Target, a DUF3316 domain-containing protein from Thalassotalea: MKNLASTLAILTSLYVHCAFAQGTTIELPLMEDARVFYQDTAKLPYVANFYTRSSQQEIVAFYRDSLGEVTSQETKRGRLTLHFANADVQYRVVISQQNNMRQVDIIAQ

Starting nanobody, numbered sequentially along its chain: QVQLVESGGGLVQPGRSLRLSCAASGYDLKWRRRAWYRQAPGKQRELVASISGNGKTKYADSVKGRFTISRDNGKNTVYLQMNSLKPEDTAVYYCNVIGRDYWGQGTQVTVSS

A model of the two together, with the target as the first chain:
């Protein structure tokens, strides 16, 4: 009886160990109309910069749908910065006006 | 451009089940909120279910416990499992991307004795 319980615990531990080794992938959510002009995902922090014709409200809704609730936000000199925590990853999304488009900078660290 | 194609509708007896599919092409919609709407004759289109990019679901009160929305991002597809169908579920069902004007042509579901 005790040996079977110990064997199950060992197998459960190995299964969990293998899952963690394969489970960490960090992706930067990008809108479908994004015109990406810079992207670096070789190592953290991951960064992407893109232009979009979407409104600020649409950009905010997109990141809330993809990353969850905003943990904090601030506006400085016309730039809106949104912070998200998703699993172990901290995301920062910066939205600014660029002529007739908006620039979005997304950073994951 | 995004295209959405609904399938899986049909004529079924009350109490039976159907599974609707909405395949998307043109862009990967894994980060977007996907939704099912329905429209019965003479009525306004209503939201049935939605699923966010991070997997959170919402349902109309009339379908809670009977319908389940799910997604397969590898196929760019969203599903609606409809159990315990009632005559009042009869409608054309449309899929949509919330916040965008992306709609399919719809699929007819008829629940009748």

All structures here are computed rather than measured, as is every verdict on whether a mutation strengthens, weakens or maintains binding.

## Trial 1

Q: What does N54Y do in the binder's CDR2?

A: It is computed to be favorable. N54 makes a backbone-to-backbone hydrogen bond with target D65. Tyrosine instead lies against target D65, S66, L67 and G68, and covering this helix end probably explains the gain. The variant becomes the template, the best design so far.

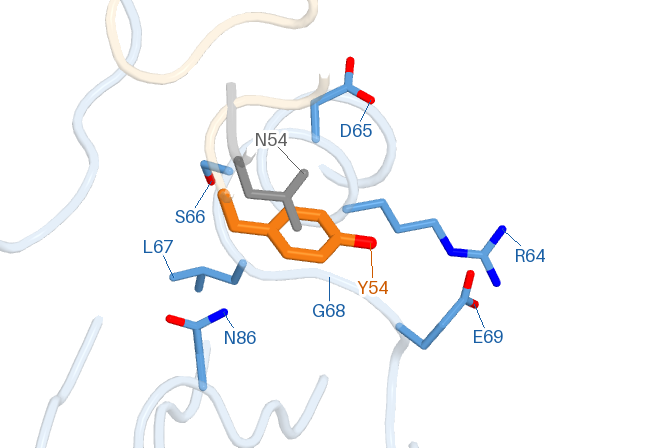
N54Y near target D65 to G68, with the old side chain gray, the new one orange and target residues blue. In every panel, a dashed line is a polar contact in that particular model; some don't hold up in repeat predictions, and the text doesn't count them.

## Trial 2

Q: How does G53E fare in CDR2?

A: This mutation is computed to be strongly unfavorable. The backbone of G53 hydrogen-bonds to that of target D65, whereas the variant has no reliable placement. Glutamate may crowd this close approach and repel the aspartate.

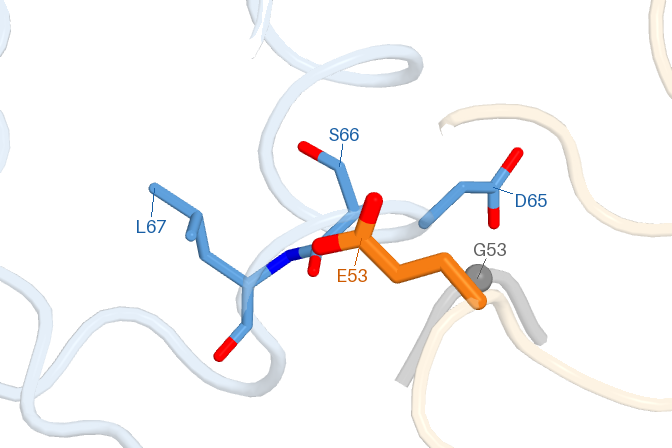
G53E overlaid on the earlier pose, near target D65, S66 and L67.

## Trial 3

Q: What happens with Y27F in CDR1 plus S52G in CDR2?

A: Together they are computed to be highly unfavorable. In the template, Y27 rests against target E32 and S52 grazes target D65. Both lose a hydroxyl, but the resulting complex is too uncertain to show which change matters.

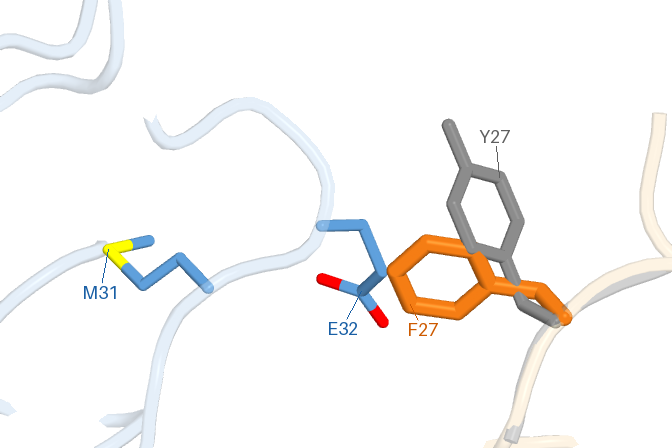
Y27F overlaid on the earlier pose, beside target M31 and E32.

## Trial 4

Q: What is the effect of Y54K in CDR2?

A: The computed effect is very unfavorable. Tyrosine covers target D65 to G68, while the lysine variant cannot be positioned dependably. A flexible, charged chain seems a poor substitute here, despite the nearby acid.

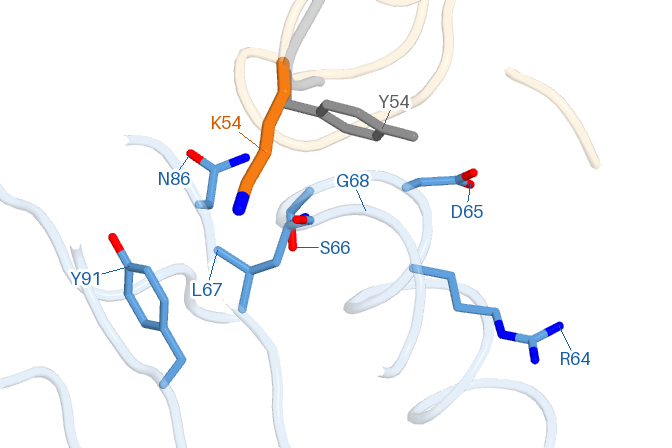
Y54K overlaid on the earlier pose, near target R64 to G68.

## Trial 5

Q: How do Y27R and W31V perform together in CDR1?

A: The pair is computed to be severely unfavorable, with no credible binding arrangement. Y27 contacts target E32, and W31 spans target E27, P29, F62 and S66. Valine probably cannot fill that space, although either mutation could be responsible.

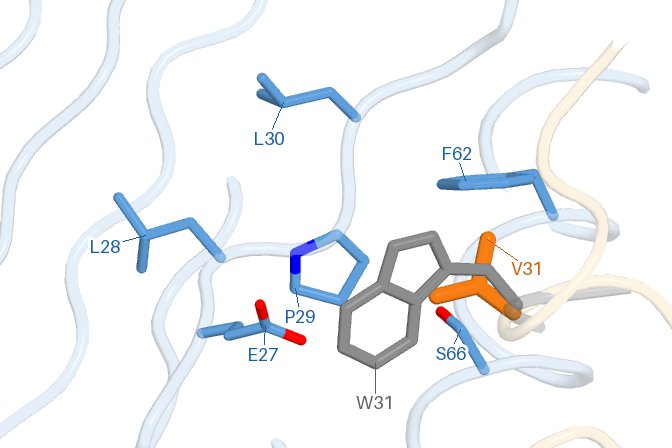
W31V overlaid on the earlier pose, among target E27, P29, F62 and S66.

## Trial 6

Q: What follows from R33P in CDR1?

A: It is computed to be markedly unfavorable, and the pose becomes uncertain. R33 leans on target D65 and forms a salt bridge with it. Proline removes that charge pairing and may also distort the backbone.

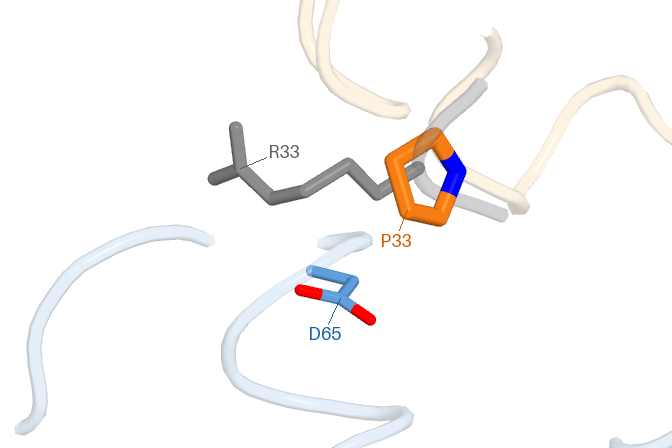
R33P beside target D65.

## Trial 7

Q: What about W31N in CDR1 with G53H in CDR2?

A: This combination is computed to be strongly unfavorable and yields no trustworthy complex. Asparagine lacks the broad ring that W31 sets against target P29 and F62. Histidine adds bulk where G53 meets the backbone of target D65. Either could be the cause.

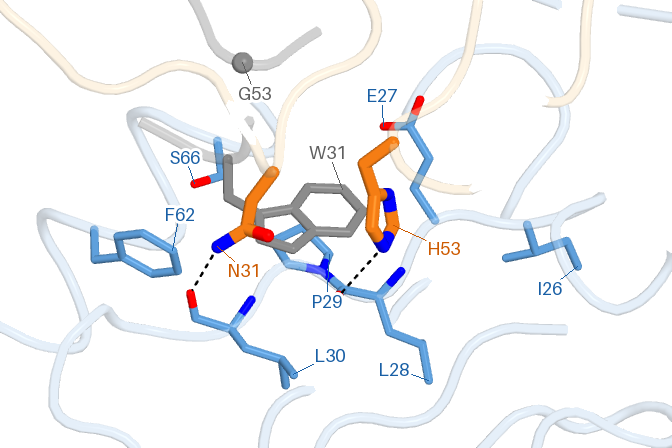
W31N and G53H, with target E27, P29, F62 and S66.

## Trial 8

Q: How does Y54G affect the CDR2 contact?

A: By a wide margin, it is computed to be unfavorable, leaving the binder's placement unresolved. Glycine removes the side chain that covers target D65 to G68 and may loosen the loop.

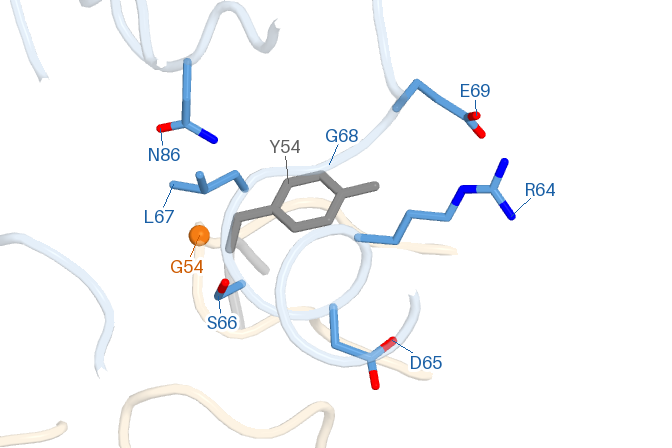
Y54G near target R64 to E69.

## Trial 9

Q: What does R32Y do in CDR1?

A: The swap is computed to be favorable and enters the template. R32 has a salt bridge to target E32 and touches target F62. Tyrosine keeps the F62 contact, lies along E32 and hydrogen-bonds to its backbone.

Elsewhere, binder Y27 gains a hydrogen bond to the backbone of target L30, binder Y102 contacts and hydrogen-bonds to target E32, and binder Y54 leaves target S66. The closer fit apparently outweighs the lost salt bridge.

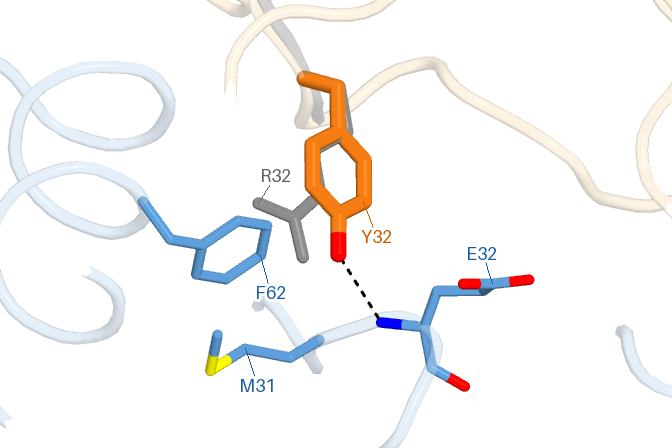
R32Y with target M31, E32 and F62, the old binder overlaid on the new pose.

## Trial 10

Q: How does Y27R fare alone in CDR1?

A: It is computed to be highly unfavorable. Arginine stays against target E32 and adds a salt bridge, while binder Y54 regains target S66. However, tyrosine's hydrogen bond to the backbone of target L30 disappears, suggesting that a hold on this loop counts for more than another charge pair.

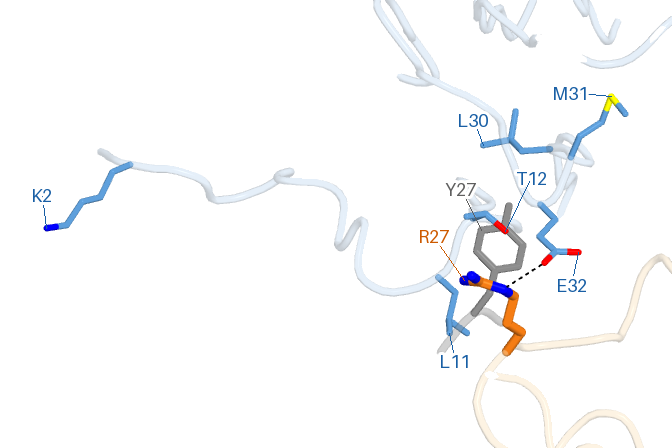
Y27R near target L30, M31 and E32.

## Trial 11

Q: What comes of Y32H in CDR1?

A: A large unfavorable change is computed. Histidine still touches target F62 but loses tyrosine's contact and backbone hydrogen bond with target E32. Binder Y27 picks up a bond to that backbone, seemingly without compensating. The shorter ring probably cannot reach both target residues.

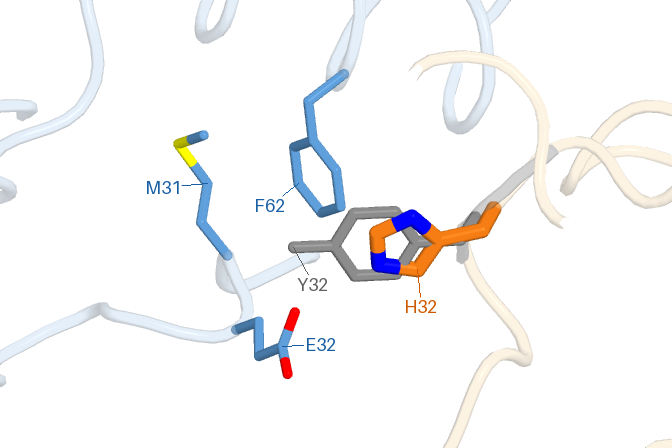
Y32H with target M31, E32 and F62.

## Trial 12

Q: What is the result of G99Q in CDR3?

A: It is computed to be roughly neutral, so the template keeps glycine. G99 only brushes target E58. Glutamine meets target A61 and hydrogen-bonds to target D65 and the backbone of target F62. Why these additions bring no gain is unclear.

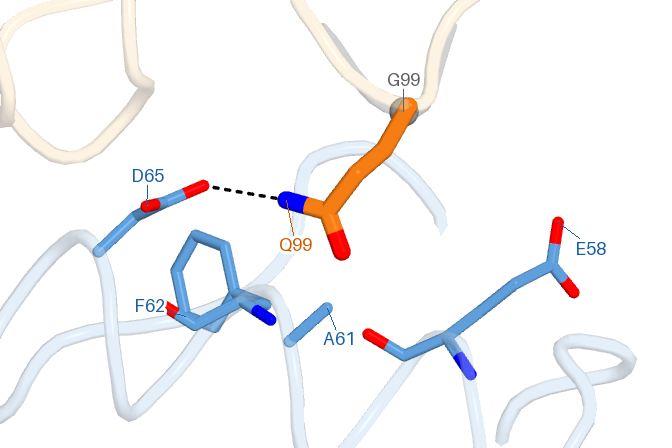
G99Q beside target E58, A61, F62 and D65.

## Trial 13

Q: How does Y102E perform in CDR3?

A: The mutation is computed to be unfavorable. Y102 rests on target E32 and hydrogen-bonds to it. Glutamate gives up both interactions and puts a negative charge nearby, probably causing repulsion.

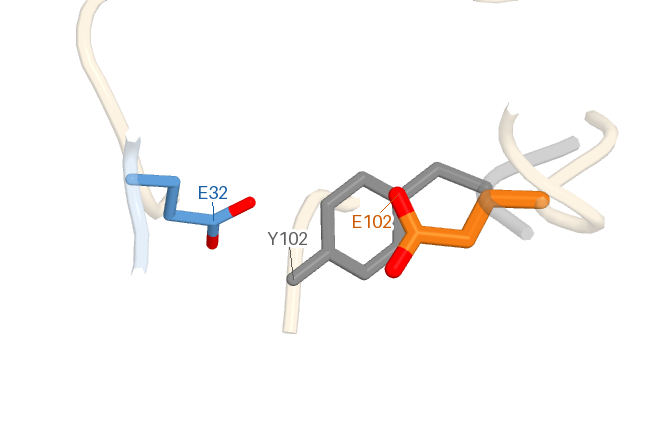
Y102E next to target E32.

## Trial 14

Q: What do S52N and Y54T do together in CDR2?

A: They are computed to be favorable, and both join the template. N52 settles against target D65, which serine only grazed. T54 replaces tyrosine's contacts at target D65 and G68 with a backbone-to-backbone hydrogen bond to D65 and contact with target L67. Binder K56 also gains a salt bridge to target E69. The loop may sit more snugly, but neither mutation can be credited alone.

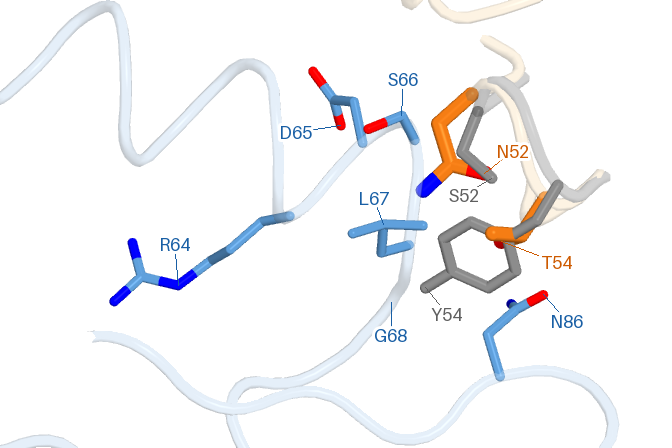
Y54T and S52N near target R64 to G68.

## Trial 15

Q: What happens when Y27R accompanies D28F in CDR1?

A: The pair is computed to be favorable and is carried forward. Y27 touches target E32 and hydrogen-bonds to the backbone of target L30 and M31; R27 instead bonds to the backbone of E32 and A34. D28 has no persistent contact, whereas F28 lies against target L30 and M31. Binder Y32 also reaches M31, while binder K56 loses its salt bridge.

Phenylalanine may supply the hold on L30 that arginine alone gave up in trial 10. That remains an inference, since D28F is never tested alone and CDR2 has also changed.

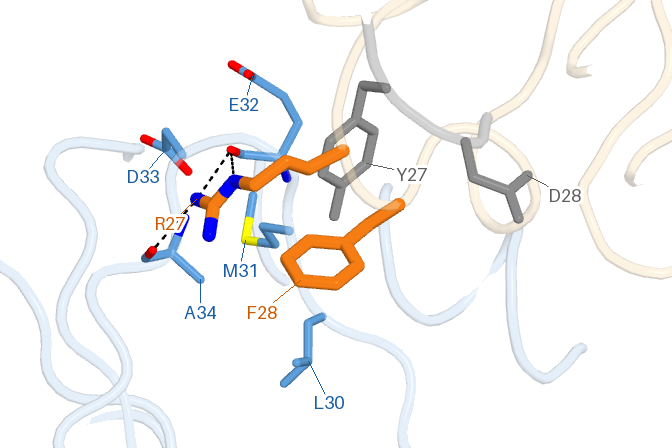
Y27R and D28F along target L30 to A34.

## Trial 16

Q: How do W31Y and Y32V fare in CDR1?

A: Jointly they are computed to be very unfavorable, with no dependable pose. W31 covers target E27, P29, F62 and S66, while Y32 touches target M31, E32 and F62 and bonds to the E32 backbone. Shrinking both probably weakens the cover over F62, though their effects cannot be separated.

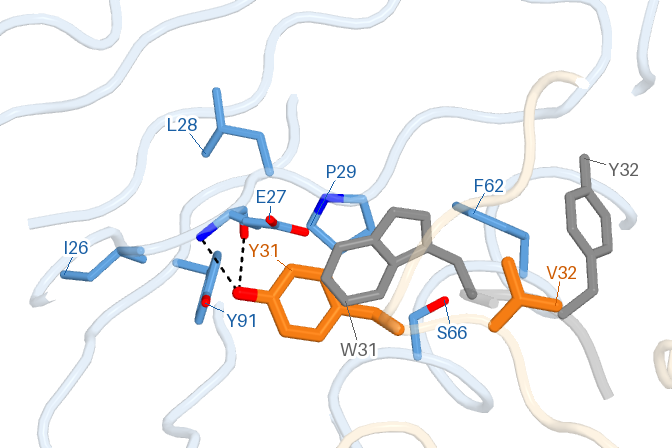
W31Y and Y32V near target E27, P29, F62 and S66.

## The final design

The best design comes from trial 15 and carries Y27R, D28F, R32Y, S52N and N54T. It is computed to be far more favorable than the start, with a confidently predicted interface.

Final sequence: QVQLVESGGGLVQPGRSLRLSCAASGRFLKWYRRAWYRQAPGKQRELVASINGTGKTKYADSVKGRFTISRDNGKNTVYLQMNSLKPEDTAVYYCNVIGRDYWGQGTQVTVSS

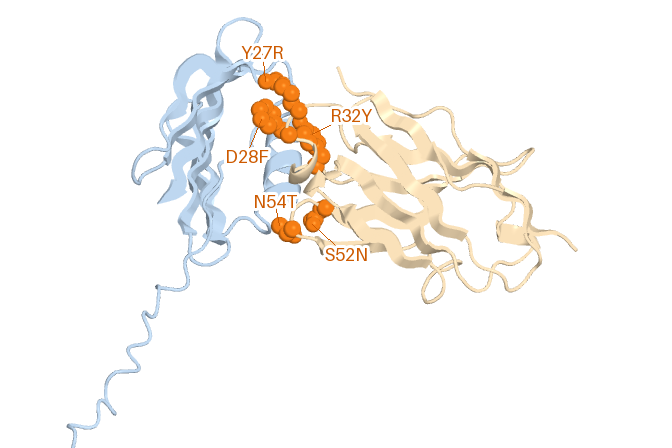
The final complex, with the target pale blue, the binder pale orange and side chains differing from the start as orange spheres.

## What this target wants

The predictions favor large aromatic side chains in CDR1: W31 against target P29 and F62, Y32 reaching from target F62 to E32, and F28 on target L30 and M31, paired with R27 bonding to the loop's backbone.

Around these, the target's acids meet positive or hydrogen-bonding partners. Binder K30 pairs with target E27, R33 with D65, and R100 with E32 and D33, while Y102 also bonds to E32. K30 and R100 are never varied, so their importance is untested. In CDR2, the predictions favor G53 beside target D65, flanked by uncharged N52 and T54, with tyrosine also suiting position 54.

They disfavor acids at binder positions 53 and 102, proline at 33, lysine or glycine at 54, histidine at 32, and R27 as a lone change. Every variant that replaces W31 also fares poorly, though each carries a second mutation.